# Mutating a minibinder against a bAvd-like domain-containing protein

The target is a bAvd-like domain-containing protein.

Target sequence: MGNQLKLVSNTRIYLDARALLDEILDIMPNFPRAYKFSVGAKMQDLGIGLIEDIAAAYMDKPNRLRHLIVFQTKFETLKTLMRIAGERQWIKGMGRHAHIIELMDAIGKQSTAWKNSMTAKKGVEQMPESES

Starting binder sequence: MSERERTIRLKRLLREAYEEGTEEVQRRAESGSGPSEELLRIFREITRAYVRVIQALNEILLELERA

This is the structural model for those sequences.
């Protein structure tokens, strides 16, 4: 009965982006102080932005493609900053960086599939895969 | 319960509250209750409030690890 309302919170891309945001928030305290409020803050803003753009793409159907393009721009920047953080060993815990990479790979594939579904079959759109 | 355990529990409770709040906004958007621009604004404010409190809790956890 509640599942007749298709919530973005039930989609795999949203759940992965939420998990990614929590990972970003968990690694921030270990960033060197010189970079915490510059690089760290930017990574945090980008992580928040991904969630907001996914919600907007789901809720604001007339502008969905525009929201996904904005999402992907933020996502590419975040991937670059995350790679830098990993190279500089700011991500503590051996399994954490690998888990972050897995989340980002899944998010990237899902966002590309979602965007392609809107352009590949004109007039036919597929919503993101649901977690049930 | 240690300070560390209390702080971790607070993070979990806050995450649950965040999920409940944002799901309510999503339900309203899906049912047509209010303009989507306003609901998206509320979604963003809830998310940013969540982040600010989680940041504070994570700094406490780091301080406890350093003690």
């Amino acid at each position: 009965m509640g599942n007749q309302l298709k919530l973005v919170s039930n989609t795999r891309i949203y759940l992965d982006a939420r998990a990614l945001l929590d990972e970003i928030l968990d690694i921030m305290p270990n960033f060197p102080r010189a970079y915490k409020f510059s690089v760290g803050a930017k990574m945090q803003d980008l992580g928040i932005g991904l969630i907001e753009d996914i919600a907007a793409a789901y809720m604001d159907k007339p502008n969905r493609l525009r929201h996904l393009i904005v999402f992907q721009t933020k996502f590419e920047t975040l991937k670059t900053l995350m790679r830098i953080a990993g190279e500089r060993q700011w991500i503590k815990g051996m399994g954490r960086h690998a888990h972050i990479i897995e989340l980002m790979d899944a998010i990237g594939k899902q966002s590309t599939a979602w965007k392609n579904s809107m352009t590949a079959k004109k007039g036919v759109e597929q919503m993101p895969e649901s977690e049930s | 319960m240690s300070e560390r355990e209390r702080t971790i529990r607070l993070k979990r409770l806050l995450r649950e509250a965040y999920e409940e709040g944002t799901e309510e906004v999503q339900r309203r958007a899906e049912s047509g209750s209010g303009p989507s621009e306003e609901l998206l604004r509320i979604f963003r404010e809830i998310t940013r409030a969540y982040v600010r409190v989680i940041q504070a809790l994570n700094e406490i956890l780091l301080e406890l690890e350093r003690a």

All structures and binding effects here are computational predictions, and none was measured in an experiment.

1. What happens when the starting binder, the first parent sequence, takes E30→Y and E59→H? Computed binding goes down sharply, and both mutations are discarded. In the binder's first helix, Y30 rests against target L5, which the glutamate only grazed. In its second helix, E59 forms a salt bridge with target K36, whereas H59 finds no stable partner. Binder Q26 also loses its hydrogen bonds to target S9. Removing the charge pair is a plausible cost, but neither mutation is tested alone.

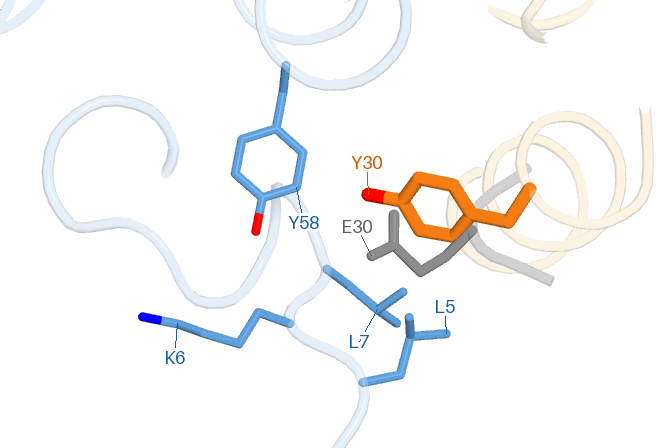
E30→Y is shown near target L5, K6, L7 and Y58, with the old side chain gray, the new one orange and target residues blue. These views use one predicted model apiece and draw its polar contacts as dashes; some don't hold up in repeat predictions, and the text doesn't count them.

2. How does a variant with Y18→E and F43→Q compare? It scores below the parent sequence and is dropped. Binder E18 gains a salt bridge with target R18 and a hydrogen bond to target Y14. On the second helix, however, the F43 ring lies against target Y14, I51 and A55, and glutamine keeps only A55. A polar amide probably suits this largely nonpolar patch poorly, although losing the tyrosine may matter too.

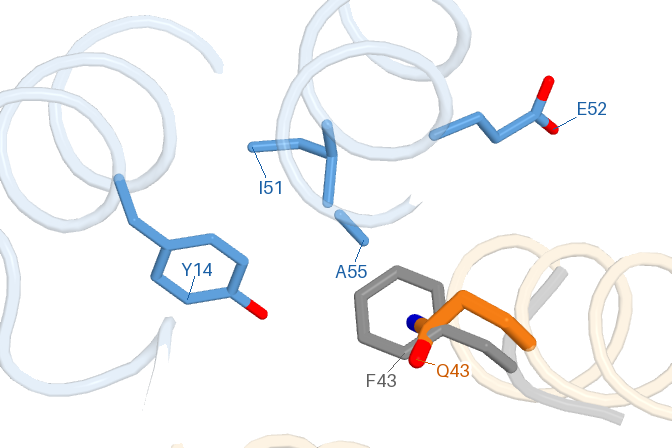
F43→Q is shown with target Y14, I51, E52 and A55.

3. What do A29→E and Q55→R do together? Computed binding is essentially unchanged, so the parent sequence stays. Binder residue 29 touches target M59 as either alanine or glutamate. Binder R55 lies against target Q44 and hydrogen-bonds to it, just as glutamine does. Both positions seem able to accept a charge while keeping their partners.

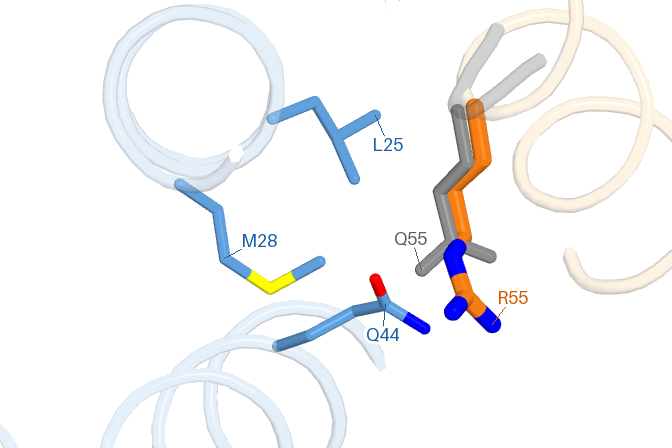
Q55→R is shown with target L25, M28 and Q44.

4. Where do R27→L, E30→V and L39→M lead? The combination is expected to hurt and is not kept. Binder L27 covers the same target leucines as the arginine, L5 and L7, and V30 settles against L5. Binder M39 loses the faint contact that leucine makes with target M59. Nonpolar side chains look like a natural match for these leucines, so the contacts leave the decline unexplained.

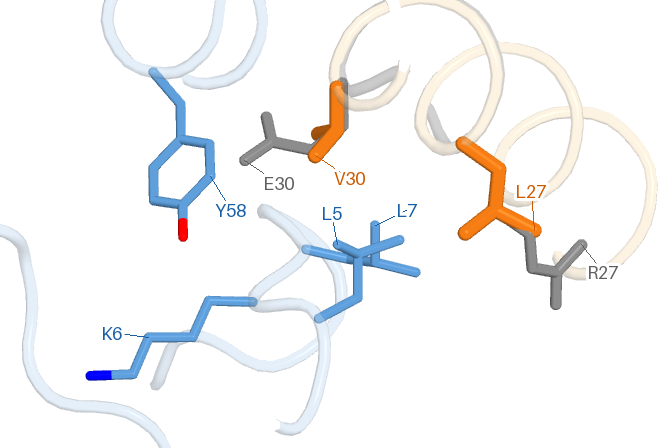
R27→L and E30→V are shown with target L5, K6, L7 and Y58.

5. What follows from combining Y18→E, Q26→E and E30→A in the first helix? This variant scores far below the parent sequence and is set aside. Binder E18 trades ring packing against target R18 for a salt bridge. E26 preserves the glutamine's hydrogen bonds to target V8 and S9 and also reaches L7 and M59, while A30 holds no steady contact. Placing a charge among nonpolar groups may be costly, but the loss cannot be assigned to one mutation.

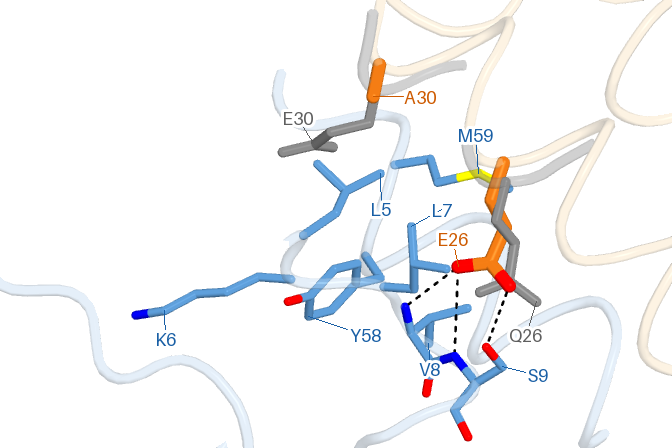
Q26→E and E30→A are shown with target L5, K6, L7, V8, S9, Y58 and M59.

6. Does Y18→F, which removes just a hydroxyl group, change the prediction? Computed binding goes down, and the tyrosine stays. Either ring lies against target R18, so the direct contact does not explain the result. Elsewhere, binder Q26 loses its hydrogen bonds to target S9, and binder R27 leaves target L7. The hydroxyl may influence how the first helix sits. It is also missing from both earlier Y18→E variants.

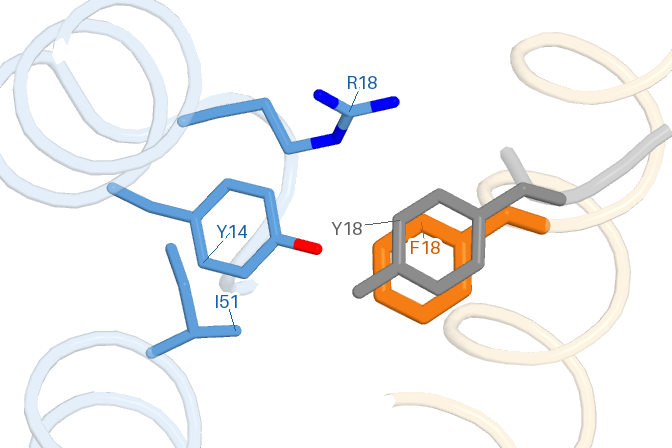
Y18→F is shown with target Y14, R18 and I51.

7. How does the binder respond to K11→Y, E19→W and N58→L? The set is expected to hurt and is not carried forward. In the parent sequence, binder K11 and E19 form salt bridges with target D26 and R18, and N58 hydrogen-bonds to target D26 and the L25 backbone. The variant docks differently: Y11 meets target M59, W19 meets D45, I48 and E52, and L58 meets Y14, A55 and M59. The lost polar pairings may help specify the original orientation.

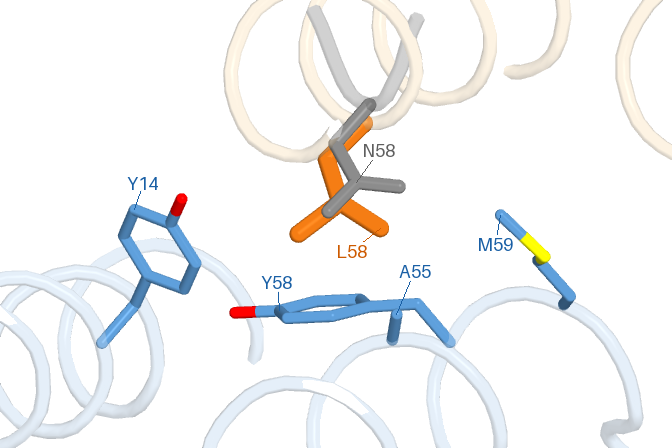
N58→L is shown with target Y14, A55, Y58 and M59, with the old binder laid onto the new pose.

8. What is the effect of F43→A by itself? The variant scores below the parent sequence, so the phenylalanine remains. Alanine's methyl group makes no lasting contact with the target, giving up Y14, I51 and A55. Binder Q26 and R27 also lose contacts at target V8 and L7. Because this mutation comes alone, it shows that position 43 matters in the model, probably by covering the nonpolar patch.

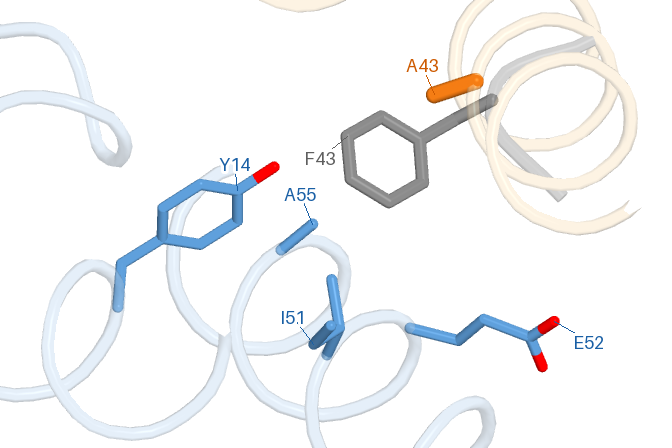
F43→A is shown with target Y14, I51, E52 and A55.

9. What comes of E19→K, A29→Y and R44→K? Computed binding goes up, and this variant becomes the parent sequence. Binder A29 touches only target M59, whereas tyrosine also lies against target Y58 and hydrogen-bonds to its backbone. Binder K44 stays against target E52, and K19 gives up the salt bridge to target R18. The tyrosine's mix of packing and hydrogen bonding is the likeliest source of the gain, though it is not isolated.

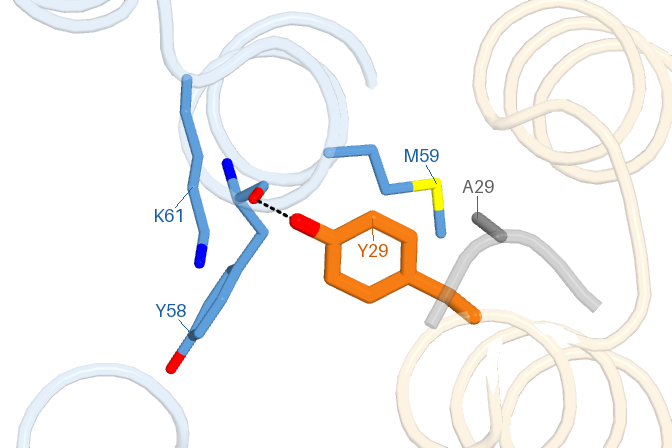
A29→Y is shown with target Y58, M59 and K61.

10. How does T47→N, in the binder's second helix, fare? It scores far below the parent sequence and is rejected. The threonine only brushes target I48 and I51. With asparagine, the model cannot place the binder with confidence, so no new contacts can be trusted. An amide may be unwelcome beside the isoleucines, or it may weaken the helix, but both explanations are conjecture.

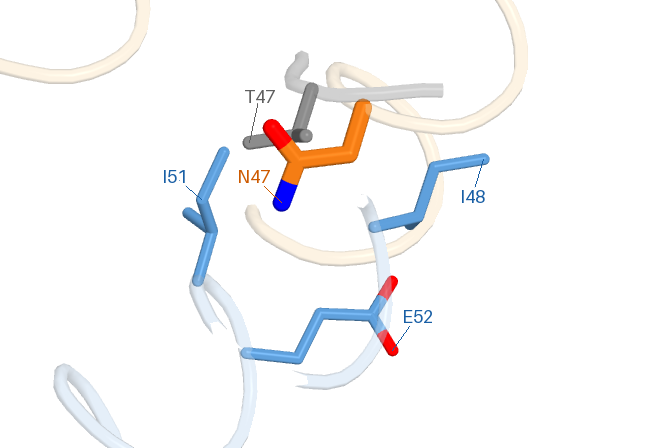
T47→N is shown with target I48, I51 and E52.

11. What results from R27→F, F43→N and K44→Y? Together they are expected to hurt, and none is kept. Binder residue 27 has no stable partner before or after. The binder adopts another pose, in which N43 leaves target Y14, I51 and A55 for F37 and Q44, and Y44 moves from target E52 to L25. This fits a role for binder F43 in holding the pose, although the other mutations could contribute.

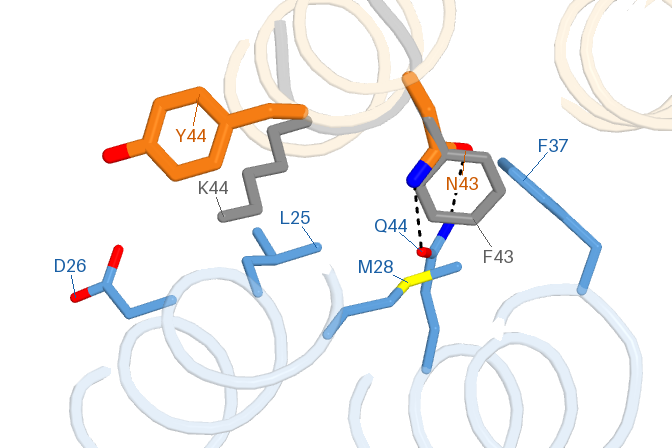
F43→N and K44→Y are shown with target L25, D26, M28, F37 and Q44, with the old binder laid onto the new pose.

12. How do Q26→N and L40→Q affect the model? Computed binding goes down, leaving the parent sequence in place. Binder Q26 here only skims target Y14 and M59, while asparagine contacts L7 and V8 and hydrogen-bonds to S9. Binder L40 sits against target A55, A56 and M59, and glutamine loses A55. A polar group on that nonpolar surface may cost more than the new hydrogen bond returns.

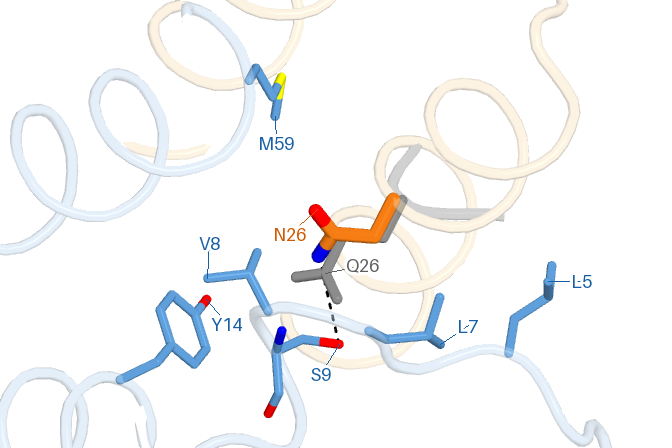
Q26→N is shown with target L5, L7, V8, S9, Y14 and M59.

13. What about R15→K with L62→H? The pair is expected to help, and both join the parent sequence. Binder K15 lacks the arginine's salt bridge to target D22 and only grazes D22 and R18. Near the end of the second helix, H62 keeps the leucine's contact with target P29 and adds a hydrogen bond to its backbone. Binder Q26 and E30 also gain contact with target Y58. Histidine's ability to pack and donate a hydrogen bond may explain the gain, but the lysine could share the credit.

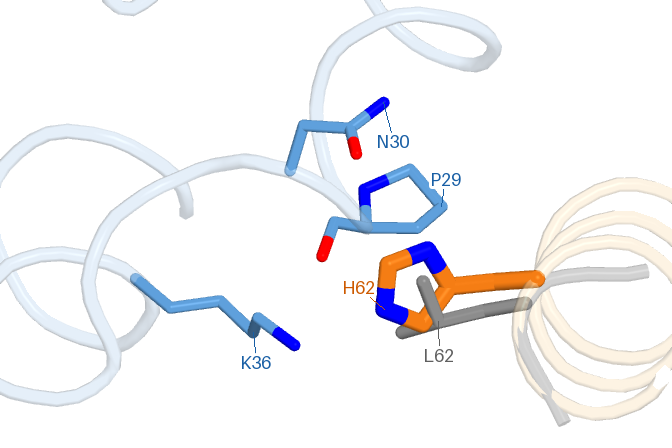
L62→H is shown with target P29, N30 and K36.

14. Where does a variant with K19→Y and F43→I stand? It scores far below the parent sequence and is discarded. Binder Y19 gains packing against target R18, but I43 makes only glancing contact with target Y14, A55 and M59. Binder Q26 and Y29 both lose hold of target Y58. Isoleucine is nonpolar, so position 43 appears to need the reach and flat shape of a ring as well. The tyrosine may account for part of the drop.

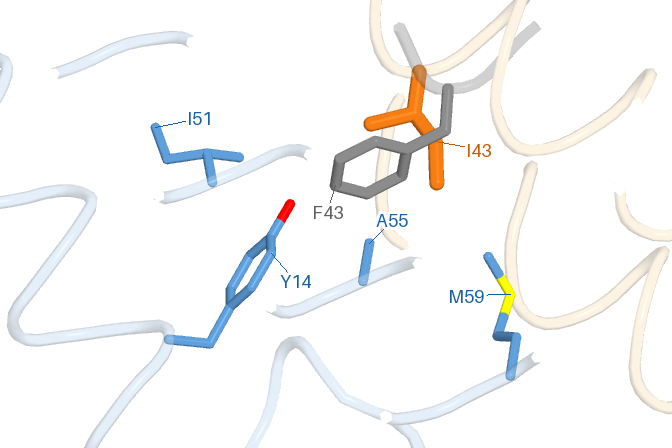
F43→I is shown with target Y14, I51, A55 and M59.

15. What happens with methionines at adjacent positions, N58→M and E59→M? Computed binding goes down steeply, and neither is retained. Binder M58 touches target D26 and P29 but loses the asparagine's hydrogen bonds to D26 and the L25 backbone. Binder M59 hardly reaches target P29 and K36, and the salt bridge to K36 disappears. These target groups probably need polar partners, consistent with the earlier E59→H and N58→L variants.

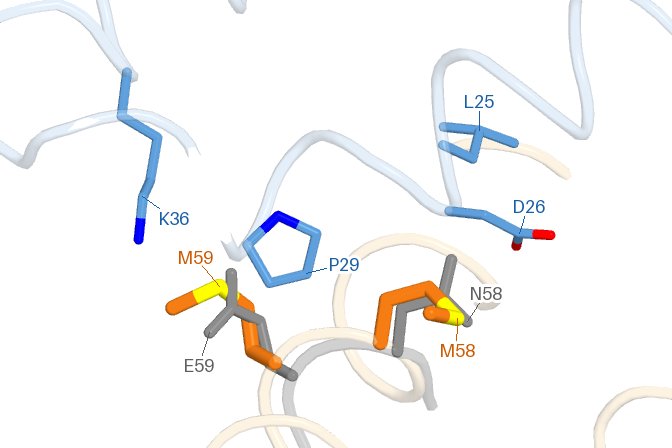
N58→M and E59→M are shown with target L25, D26, P29 and K36.

16. How do E23→D, K44→A and N58→R work out? The variant scores below the parent sequence and is dropped. Binder R58 keeps the hydrogen bond to the target L25 backbone and forms a salt bridge with target D26. Binder A44 still touches target E52, though without a complementary charge. Binder D23 stays against target L7 and gains a hydrogen bond to S9 as binder Q26 loses its own. These contacts give no clear reason for the decline.

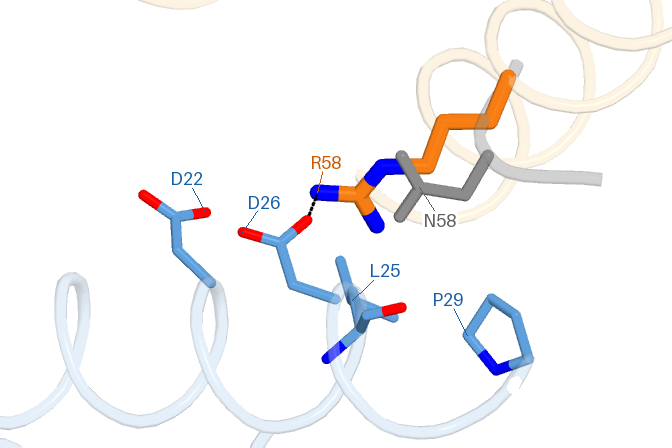
N58→R is shown with target D22, L25, D26 and P29.

17. What does S36→V do at the start of the second helix? Computed binding holds roughly level, and the serine stays. Valine rests against target M59 and D60, where serine only brushes M59. Meanwhile, binder Q26 and E30 lose target Y58, and binder R27 loses target L7. The local gain may be offset by these losses.

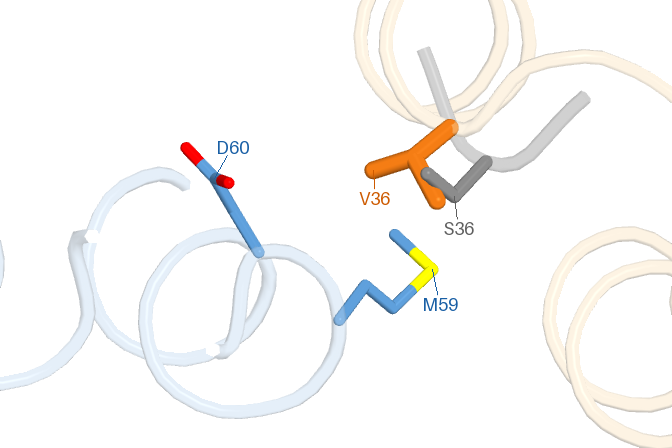
S36→V is shown with target M59 and D60.

18. What is the effect of Q26→F in the first helix? It scores above the parent sequence and is kept. The glutamine hydrogen-bonds to target V8 and S9 and touches L7 and Y58. Phenylalanine gives up those bonds and L7, but spreads across target V8, S9, Y14, A55, Y58 and M59. As the sole mutation, it earns the credit. Filling this largely nonpolar site appears to be worth more than hydrogen bonds that come and go between variants.

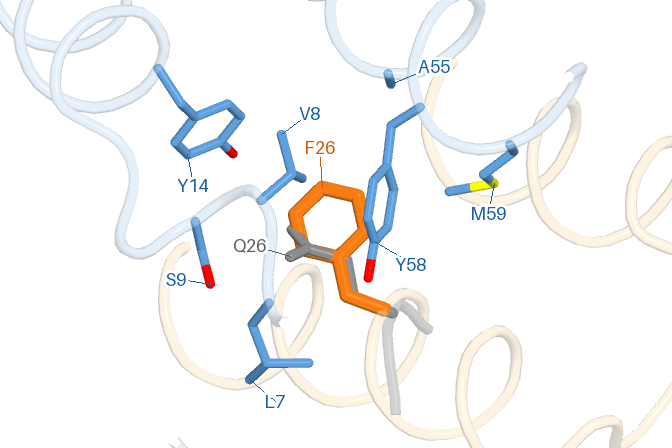
Q26→F is shown with target L7, V8, S9, Y14, A55, Y58 and M59.

The best design carries R15→K, E19→K, Q26→F, A29→Y, R44→K and L62→H. Its computed binding is far above that of the starting binder, and its interface is predicted with confidence.

Final binder sequence: MSERERTIRLKRLLKEAYKEGTEEVFRRYESGSGPSEELLRIFKEITRAYVRVIQALNEILHELERA

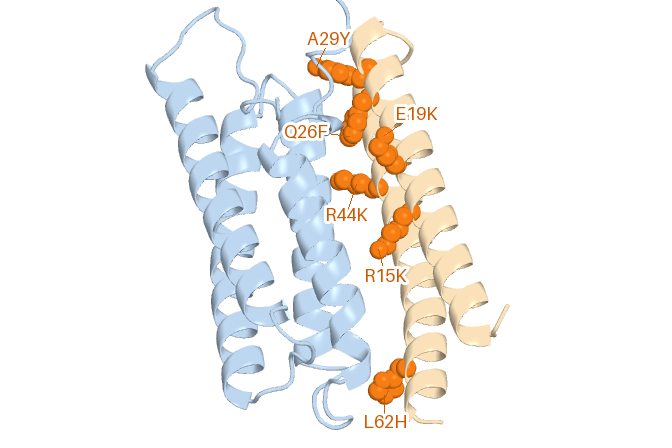
The final complex is shown with the target pale blue, the binder pale orange and the side chains that differ from the start as orange spheres.

The predictions favor aromatic coverage of the target surface around Y14, I51, A55, Y58 and M59. Phenylalanines at binder positions 26 and 43 have the most direct support. Binder Y29 and L40 extend that coverage, although each is tested only alongside other mutations. Position 18 favors tyrosine against target R18. Binder V51 and I54 supply nonpolar contact with target L25, but are never varied.

Toward the end of the second helix, the predictions favor polar partners: binder N58 for target D26 and the L25 backbone, E59 for target K36, and H62 beside target P29. This evidence comes from combined mutations, as does the apparent freedom to give up the salt bridges at binder positions 15 and 19.

The modelled results argue against smaller or polar replacements for binder F43, asparagine in place of T47, and nonpolar side chains at binder positions 58 and 59. They also caution against adding a salt bridge or extra packing at the expense of the aromatic contacts.